# Reading a nanobody interface on barley powdery mildew thioredoxin

The chemical problem here is a mixed surface. Greasy side chains lie beside acidic ones, an exposed tryptophan borders the redox-active cysteine motif, and a lysine and a histidine sit close by. A binder must cover the nonpolar parts without burying charge unhappily. The target is thioredoxin from Blumeria hordei, a small protein that reduces disulfide bonds in other proteins. The binder is a nanobody, a single antibody domain that reaches its target mainly through three loops, CDR1 to CDR3.

All structures and binding effects described here are computed; plausible as they may be, none has been measured.

Target sequence: MVIHTITSLDGYRELVRNHERVVVQFTADWCGPCKTIAPKLQELSEEFKNIHFTSANVDHSLDLCAEFNIKSIPSFIAVKNGNKNGHIVGGSYSSLRQIIEDLARP

Starting nanobody: QVQLVESGGRLVQTGGSLRLSCAASGDTDRINPMGWFRQAPGKEREFVAAITRRGGSTYYADSVAGRFTISRDNAKNTVALQMNSLKPEDTAIYYCAAIAKRVSPKAVLYWGQGTQVTVSS

Predicted starting complex, target first:
């Protein structure tokens, strides 16, 4: 599995302690644009293997949504060395790819 | 379009128990997770507990696991937090929070006004 599920803020905190580069997608089953971008996110996860790709379902992740002030989905948070490195809202592949490329830099 | 109102905060002694309640009104059919956060003086707001509407799954911050229990009554659109074995570090303003689906893809996070819990030593 290349895209890993997280369900809690504690799980997120453990993850960022153990991985230098993390991407979190906020999503839900009722979100059409989330489904449209999902294959692209999968492709990025195969291409950028130094990044740990994760997904959080907003219907089950109240603590995470509050932590990152999520107001719309899909949203993506890039985290480097435990610090927020980027944040995008919406399903733009070009914006997502840019934030991933920035995150992948040494 | 969703309003959350907390009640039940008060002064209690260390080791005591307290039950908080949060009533949701307005467009409540679109709410899924509901939960509790708290903010102690001089600290950032932190997560306490959450419960899903469907299935009733619960999860807790490590600091309260085993002492606090969240429950909900979907018919009354309320969520409760039973707090046992209270400690001075549990002193905080407790906020009810909920996420409601709006027109896709929006998910709106709603907050109550807070209720003060004070645990004396």
């Amino acid at each position: 599995m290349v895209i890993h599920t997280i369900t809690s803020l504690d799980g997120y905190r453990e993850l960022v302690r153990n991985h230098e580069r993390v991407v979190v997608q906020f999503t839900a089953d009722w979100c059409g644009p989330c489904k449209t971008i999902a294959p692209k996110l999968q492709e990025l996860s195969e291409e950028f293997k130094n990044i740990h790709f994760t997904s959080a379902n907003v219907d089950h992740s109240l603590d995470l949504c509050a932590e990152f002030n999520i107001k719309s989905i899909p949203s993506f948070i890039a985290v480097k060395n435990g610090n927020k490195n980027g944040h995008i809202v919406g399903g733009s592949y070009s914006s997502l790819r840019q934030i991933i490329e920035d995150l992948a830099r040494p | 379009q969703v309003q959350l109102v907390e009640s039940g905060g008060r002064l209690v002694q260390t080791g005591g128990s307290l039950r908080l309640s949060c009533a949701a009104s307005g467009d409540t059919d679109r709410i899924n997770p509901m939960g509790w956060f708290r903010q102690a003086p001089g600290k950032e707001r932190e997560f306490v507990a959450a419960i899903t509407r469907r299935g009733g799954s619960t999860y807790y911050a490590d600091s309260v696991a085993g002492r606090f229990t969240i429950s909900r009554d979907n018919a009354k659109n309320t969520v409760a937090l039973q707090m046992n074995s209270l400690k001075p570090e549990d002193t905080a303003i407790y906020y009810c929070a909920a996420i409601a689906k709006r027109v896709s893809p929006k998910a709106v996070l709603y907050w109550g006004q807070g209720t003060q819990v004070t645990v004396s030593s």

Residues are numbered sequentially along each chain, not by an antibody scheme. On the target, Val58, Leu62, Cys65, Ala66, Ile70 and Ile73 supply nonpolar surface, Asp10, Asp59 and Asp63 supply negative charge, and Trp30, His60 and Lys71 complete the site. Each variant below is compared with the current lead, which at first is the starting nanobody.

## 1. p.Ile99Ala

Ile99 sits in the binder's CDR3, where its branched nonpolar side chain rests against target Leu62 and Cys65. This mutation trims it to a single methyl group.

The interface with the target after p.Ile99Ala is predicted to be far less stable, so the current lead stays. The model does not place Ala99 reliably, leaving no new contacts to read. A likely reason is lost bulk: alanine is nonpolar but too small to cover what isoleucine covered.

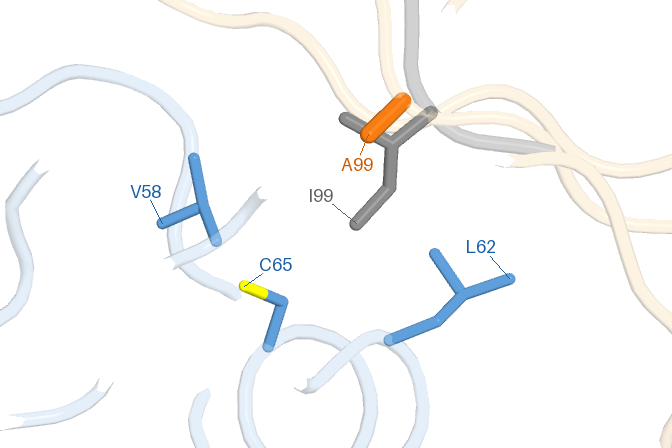
Close-up of p.Ile99Ala, with the old side chain in gray, the new one in orange and target Val58, Leu62 and Cys65 in blue. Each close-up shows one of several predicted models, with close polar atoms joined by dashes; only those that persist from model to model count as bonds in the text.

## 2. p.Pro33Ala/p.Ile99Ala

The same CDR3 mutation now comes with one in CDR1. Pro33 of the binder lies against target Asp59 and Leu62, while Ile99 covers Leu62 and Cys65, so both mutations shrink side chains around Leu62.

Adding p.Pro33Ala/p.Ile99Ala to the binder should make binding weaker, according to the prediction, and the lead is unchanged. Neither alanine is positioned with confidence. Reduced nonpolar cover over Leu62 is a reasonable suspicion, but p.Pro33Ala is not isolated here, so its own effect remains unknown.

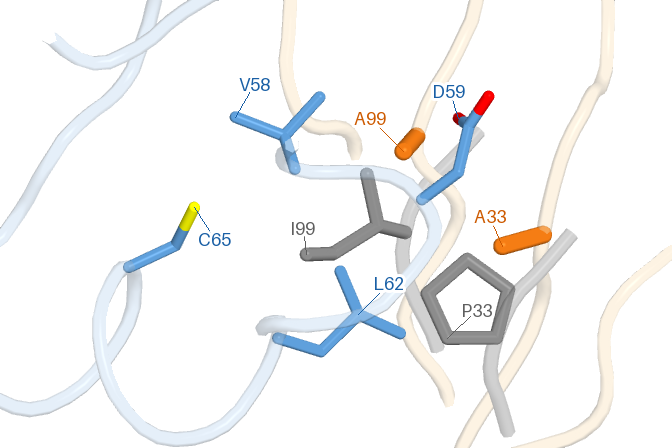
Close-up of p.Pro33Ala/p.Ile99Ala beside target Val58, Asp59, Leu62 and Cys65.

## 3. p.Ile99Ser

Binder position 99 again, still isoleucine in the lead and still set against target Leu62 and Cys65. Serine is about as small as alanine but carries a polar hydroxyl.

Predicted call on p.Ile99Ser: it strongly reduces binding. The lead stands. The modelled position of Ser99 is too uncertain to interpret. Serine probably fails on two counts, being both small and polar where the target offers nonpolar surface.

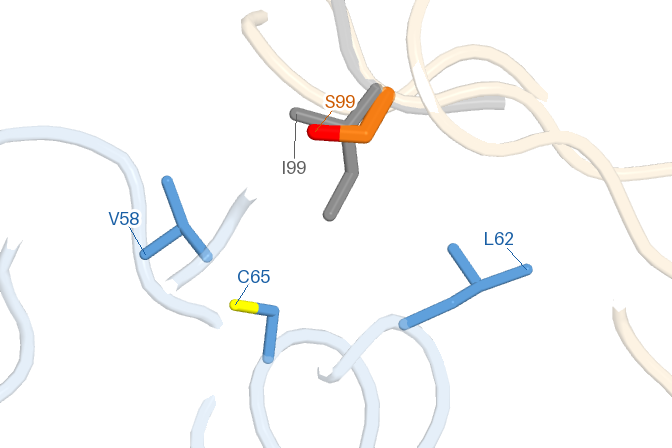
Close-up of p.Ile99Ser, laid onto the earlier design's pose, with target Val58, Leu62 and Cys65.

## 4. p.Ile99His

Histidine at binder position 99 restores size, but as a polar ring. The isoleucine it replaces makes its contacts with target Leu62 and Cys65.

The binder with p.Ile99His is predicted to underperform the current lead, which therefore remains. Once more the new side chain has no trustworthy placement. Bulk alone does not appear to be enough; the polarity of histidine is a plausible handicap beside Leu62.

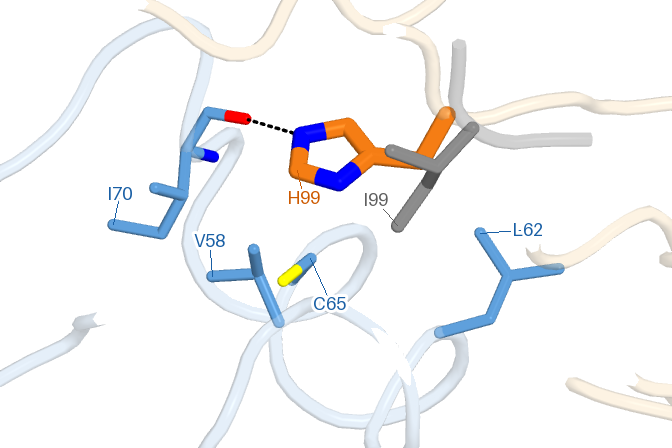
Close-up of p.Ile99His near target Val58, Leu62, Cys65 and Ile70.

## 5. p.Pro33Asp

Back in CDR1, the binder's Pro33 touches target Asp59 and Leu62. This mutation exchanges a compact, nonpolar ring for a negatively charged side chain.

Introduced into this binder, p.Pro33Asp is predicted to be a major setback for binding, and it is not carried forward. No dependable contacts emerge for Asp33. The chemistry suggests an explanation: a second negative charge close to the target's Asp59 should be repelled, and it offers Leu62 little in return.

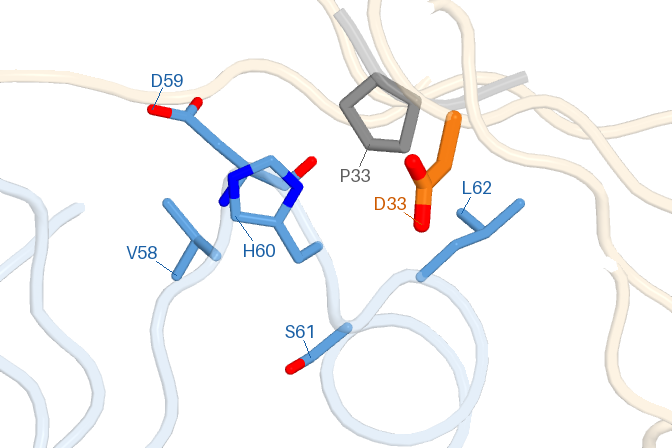
Close-up of p.Pro33Asp with target Val58, Asp59, His60, Ser61 and Leu62.

## 6. p.Lys101Met

Lys101, in the binder's CDR3, lies against the target's Trp30. Methionine is also long and flexible, but it has no charge.

Once p.Lys101Met is made, the interaction with the target is predicted to be undermined, so the lead keeps its lysine. Met101 cannot be placed with confidence. Since the two side chains are similar in length, the missing positive charge is the likelier cause; such a charge can sit favorably against an aromatic ring.

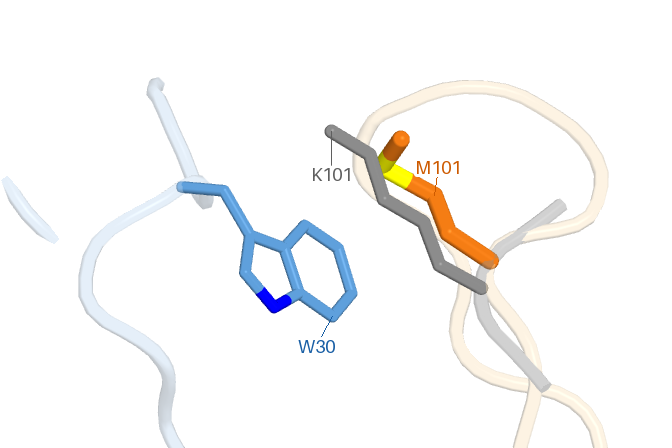
Close-up of p.Lys101Met at target Trp30.

## 7. p.Asn32Arg

Asn32 is a CDR1 residue of the binder that contacts target Asp59. It is polar but neutral. Arginine is longer and positively charged.

The interface with the target after p.Asn32Arg is predicted to be more stable. This variant becomes the current lead, and Arg32 is carried forward. The new side chain still contacts Asp59, so the partner is unchanged while the chemistry differs. Opposite charges attract, which probably explains the gain.

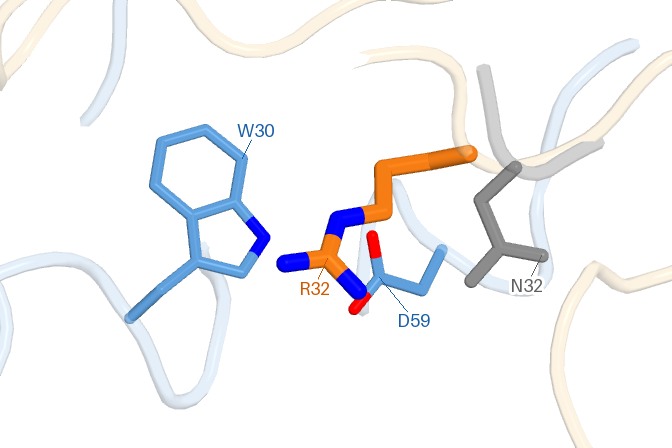
Close-up of p.Asn32Arg with target Trp30 and Asp59.

## 8. p.Pro33His

With Arg32 now in place, the neighboring Pro33 is varied again. It still lies against target Asp59 and Leu62, and histidine would put a larger, polar ring there.

Adding p.Pro33His to the binder should make binding much weaker, by prediction, and the lead retains proline. The model gives no reliable position for His33. A bulkier polar group is probably a poor substitute for a compact nonpolar one next to Leu62.

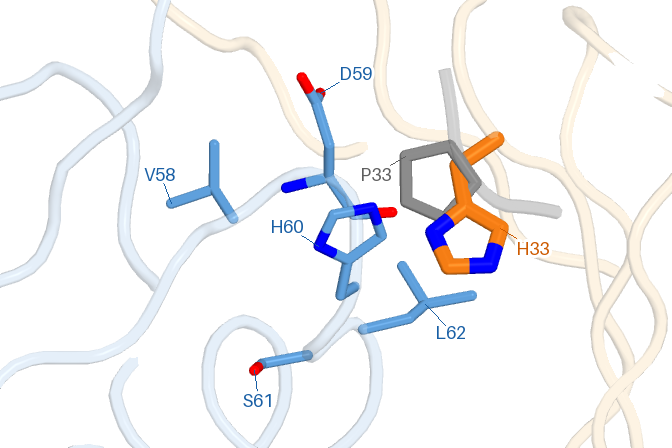
Close-up of p.Pro33His near target Val58, Asp59, His60, Ser61 and Leu62.

## 9. p.Arg32Lys/p.Val108Asp

Two binder residues change here. Arg32 in CDR1 contacts target Asp59, and lysine would preserve its positive charge. Val108 in CDR3 only grazes target Lys71, and aspartate would bring a negative charge towards it.

Predicted call on p.Arg32Lys/p.Val108Asp: it strongly reduces binding. The lead does not change. Lys32 now rests on Trp30 instead of Asp59, while Asp108 remains at the fringe of Lys71. Nearby, Ala107 gains a backbone-to-backbone hydrogen bond with Ser72, but Pro105 loses its own with Ile73. Losing the contact with Asp59 may contribute, though the pair cannot be separated.

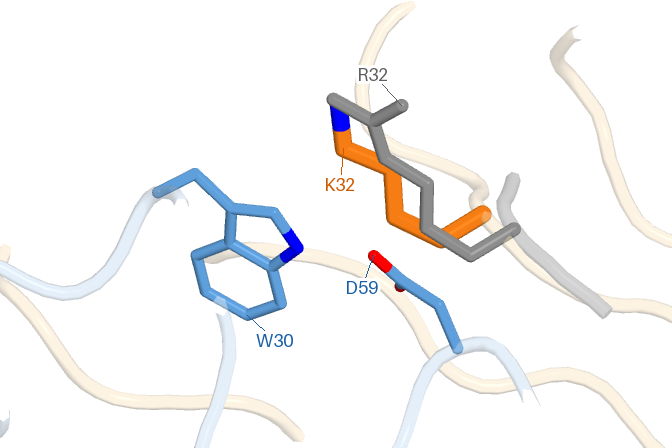
Close-up of p.Arg32Lys with target Trp30 and Asp59.

## 10. p.Pro33Leu

Leucine at binder position 33 stays nonpolar, unlike aspartate or histidine, but is larger and more flexible than proline. The proline contacts target Asp59 and Leu62.

The binder with p.Pro33Leu is predicted to underperform the current lead, so Pro33 stays. Leu33 itself touches more, reaching Asp59, His60 and Leu62. Its neighbors pay, however: Thr52 leaves His60, and the side chain of Tyr59 loses hydrogen bonds to the backbones of His60 and Leu62. The extra bulk plausibly disturbs these surroundings.

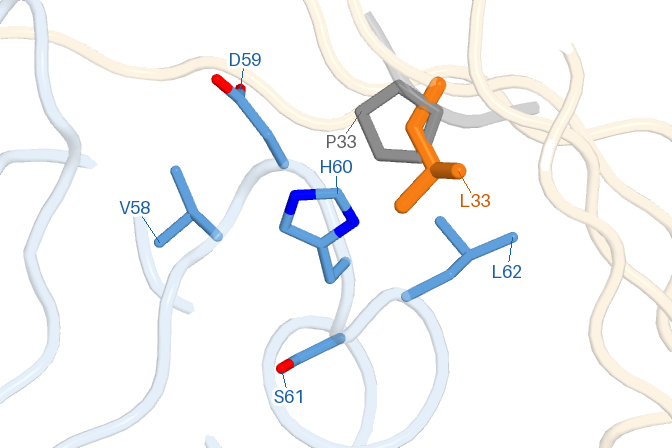
Close-up of p.Pro33Leu with target Val58, Asp59, His60, Ser61 and Leu62.

## 11. p.Met34Leu/p.Gly35Tyr

Met34 and Gly35, at the end of the binder's CDR1, make only marginal contact with target Leu62. One mutation swaps similar nonpolar side chains; the other puts a large aromatic one where there was none.

Introduced into this binder, p.Met34Leu/p.Gly35Tyr is predicted to be a severe setback for binding, and neither mutation is kept. Both new residues lack a confident placement. The jump in size from glycine to tyrosine is the more drastic change and a natural suspect, but neither mutation is tested alone.

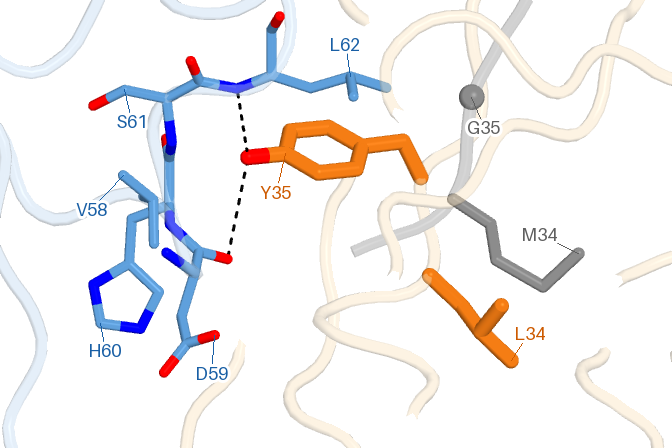
Close-up of p.Met34Leu/p.Gly35Tyr near target Val58, Asp59, His60, Ser61 and Leu62.

## 12. p.Ala50Glu/p.Ala107Tyr

Two small binder residues grow. Ala50 in CDR2 sits against target Leu62, and Ala107 in CDR3 against target Ile73.

Once p.Ala50Glu/p.Ala107Tyr is made, the interaction with the target is predicted to be undermined, and the lead stays. Yet new contacts abound. Tyr107 covers Val58, Cys65, Ile70, Lys71, Ser72 and Ile73, and its side chain hydrogen-bonds to the backbone of Ile70. Glu50 keeps Leu62 and hydrogen-bonds to its backbone. Tyr59, meanwhile, loses its contact with His60 and its hydrogen bonds to the backbones of His60 and Leu62. Glu50 also sits near the like-charged Asp63, a possible cost, though the pair hides which mutation matters.

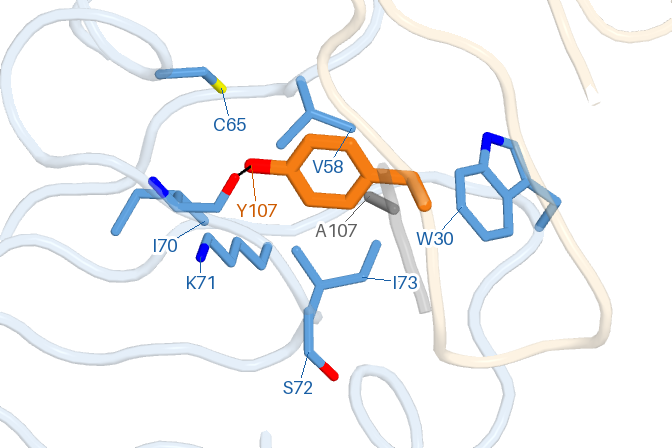
Close-up of p.Ala107Tyr with target Trp30, Val58, Cys65, Ile70, Lys71, Ser72 and Ile73.

## 13. p.Arg32Ser/p.Thr52Arg

This variant moves an arginine, in effect, from CDR1 to CDR2 of the binder. Arg32 contacts target Asp59; Thr52 contacts target His60.

The interface with the target after p.Arg32Ser/p.Thr52Arg is predicted to be less stable, so Arg32 and Thr52 remain. Arg52 does hydrogen-bond to His60, Ile99 picks up Val58 and Lys106 picks up Ser72. Ser32, however, hardly reaches Asp59. Losing the positive charge opposite that aspartate is the likely price, although the two mutations are tested only together.

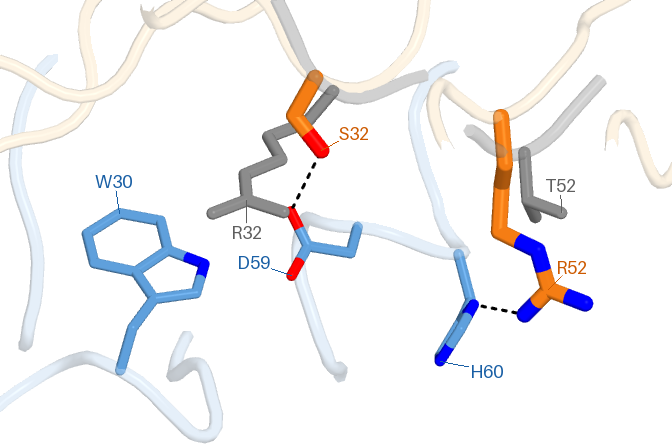
Close-up of p.Arg32Ser/p.Thr52Arg with target Trp30, Asp59 and His60.

## 14. p.Lys106Arg/p.Ala107Leu

Both mutations fall in the binder's CDR3. Lys106 skirts target Trp30, Lys71 and Ser72, and arginine preserves its charge. Ala107 touches target Ile73, and leucine enlarges it without adding polarity.

Adding p.Lys106Arg/p.Ala107Leu to the binder should make binding much tighter, by prediction. The variant becomes the current lead, carrying both mutations forward. Leu107 covers Val58, Ile70, Lys71 and Ile73 and forms a backbone-to-backbone hydrogen bond with Lys71; Arg106 stays peripheral. Elsewhere, Arg32 lets go of Asp59, and Tyr59 trades its hydrogen bonds to the backbones of His60 and Leu62 for one to the His60 side chain. Better nonpolar cover from Leu107 is the likely benefit, but Arg106 may share in it.

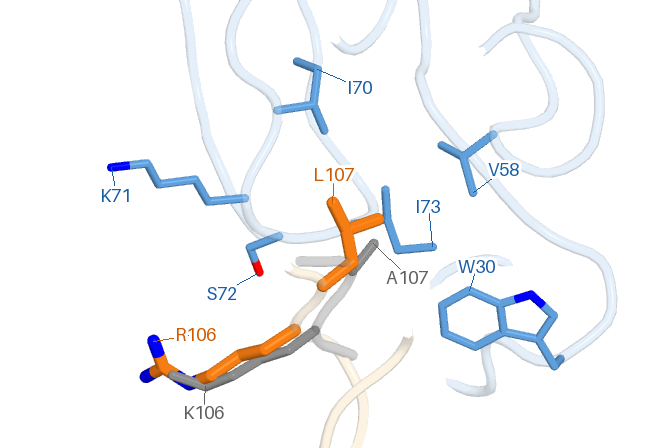
Close-up of p.Lys106Arg/p.Ala107Leu with target Trp30, Val58, Ile70, Lys71, Ser72 and Ile73.

## 15. p.Ile99Leu/p.Pro105Asn

Binder Ile99 contacts target Leu62 and Cys65, and leucine is its nonpolar equal in size. Pro105, also in CDR3, shares a backbone-to-backbone hydrogen bond with target Ile73; asparagine adds a polar side chain there.

Predicted call on p.Ile99Leu/p.Pro105Asn: it enhances binding. This is the new current lead, with both mutations carried forward. Leu99 covers Val58 and Cys65, while Asn105 keeps the backbone bond and adds contacts with Cys31 and Ile73. Pro33 regains Leu62, but Leu107 gives up Ile70 and Ile73, and Trp111 gives up Ala66. The wider reach of Asn105 may help, though the credit cannot be divided.

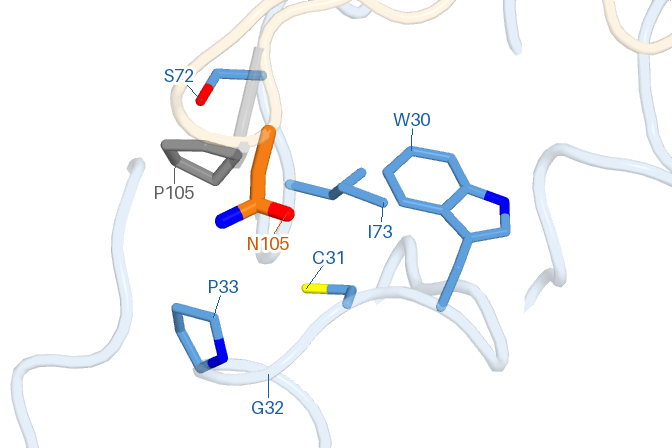
Close-up of p.Pro105Asn with target Trp30, Cys31, Gly32, Pro33, Ser72 and Ile73.

## 16. p.Lys101Met/p.Leu107Trp

Methionine returns at binder position 101, where Lys101 rests on target Trp30. Alongside it, Leu107, which covers target Trp30, Val58 and Lys71 and shares a backbone bond with Lys71, becomes the much larger tryptophan.

The binder with p.Lys101Met/p.Leu107Trp is predicted to underperform the current lead by a wide margin, so neither mutation is kept. Met101 still meets Trp30. Trp107 retains its partners and backbone bond, and adds Ile73; Arg32 now leans on Trp30. In exchange, Leu99 loses Val58 and Asn105 loses Cys31. Tryptophan's size may crowd these neighbors, but the loss of Lys101's charge could weigh as well.

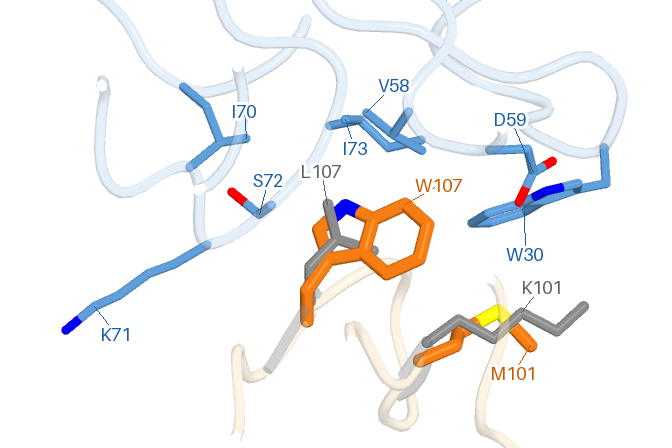
Close-up of p.Lys101Met/p.Leu107Trp with target Trp30, Val58, Asp59, Ile70, Lys71, Ser72 and Ile73.

## 17. p.Asn105Gln

Asn105 of the binder touches target Cys31 and Ile73 and pairs with Ile73 through the backbone. Glutamine has the same amide group on a slightly longer chain.

Introduced into this binder, p.Asn105Gln is predicted to be a roughly neutral change for binding, and the lead keeps asparagine. Gln105 preserves the existing contacts, adds target Pro33, and gains a hydrogen bond from its own backbone to Ser72. The shared amide chemistry may explain the similar result; the added contacts bring no clear predicted gain.

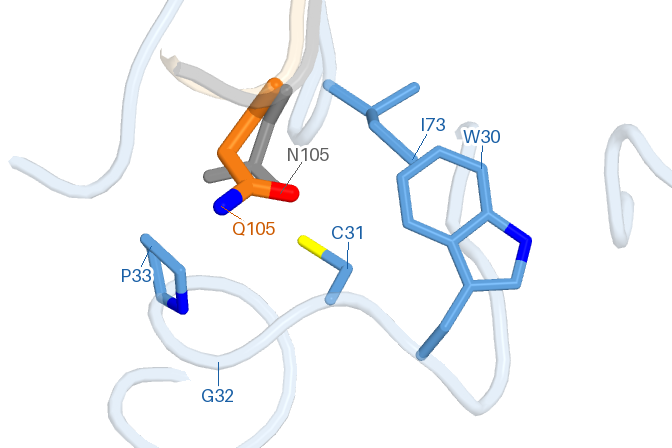
Close-up of p.Asn105Gln with target Trp30, Cys31, Gly32, Pro33 and Ile73.

## 18. p.Asn105Tyr/p.Arg106Gly

Binder Asn105, with its contacts to target Cys31 and Ile73, becomes a large aromatic residue. Arg106, at the edge of target Lys71 and Ser72, loses its side chain altogether.

Once p.Asn105Tyr/p.Arg106Gly is made, the interaction with the target is predicted to be preserved much as in the current lead, which stays in place. Tyr105 reaches Trp30, Cys31, Pro33 and Ile73 and keeps the backbone bond with Ile73. Gly106 remains peripheral. Either both mutations matter little or their effects offset each other; the contacts do not settle which.

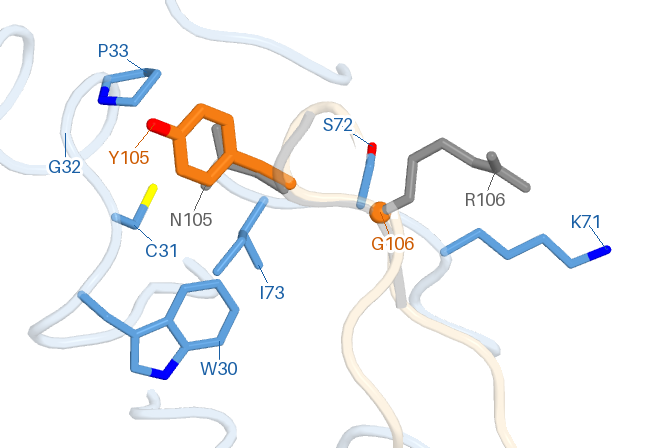
Close-up of p.Asn105Tyr/p.Arg106Gly with target Trp30, Cys31, Gly32, Pro33, Lys71, Ser72 and Ile73.

## The best design and what this target wants

The best design overall is the p.Ile99Leu/p.Pro105Asn variant. Relative to the start it carries p.Asn32Arg/p.Ile99Leu/p.Pro105Asn/p.Lys106Arg/p.Ala107Leu, and it is predicted to bind far better.

Final nanobody: QVQLVESGGRLVQTGGSLRLSCAASGDTDRIRPMGWFRQAPGKEREFVAAITRRGGSTYYADSVAGRFTISRDNAKNTVALQMNSLKPEDTAIYYCAALAKRVSNRLVLYWGQGTQVTVSS

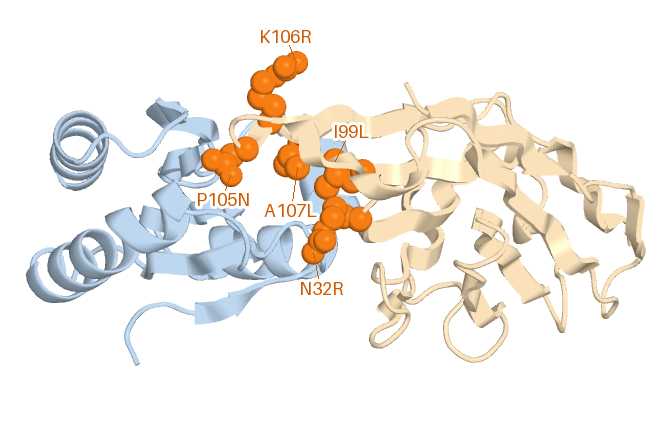
The whole final complex, with the target in pale blue, the binder in pale orange and the side chains that differ from the start as orange spheres.

The predictions favor a binder whose CDR3 covers the nonpolar surface while CDR1 answers the acidic edge. At binder position 99, they favor a bulky nonpolar side chain facing Val58, Leu62 and Cys65: alanine, serine and histidine all fare worse than isoleucine, while leucine appears in an improved pair. At position 107, leucine looks like a suitable size against Trp30, Val58 and Lys71; tyrosine and tryptophan touch more but occur in weaker pairs, so the verdict on each is provisional.

Position 32 favors arginine, which forms a salt bridge with target Asp59 in the final model. Lysine and serine there both belong to losing pairs. Position 33 favors compact proline over aspartate, histidine or leucine, and position 101 favors lysine against Trp30. Position 105 seems more forgiving, provided that its backbone bond with Ile73 survives.

What to avoid is added negative charge near Asp59 and, more tentatively, Asp63, along with polar or undersized side chains at position 99. Bulk that displaces good neighbors is also a risk. More contacts do not guarantee a better prediction: leucine at position 33 gains its own while Thr52 and Tyr59 lose theirs.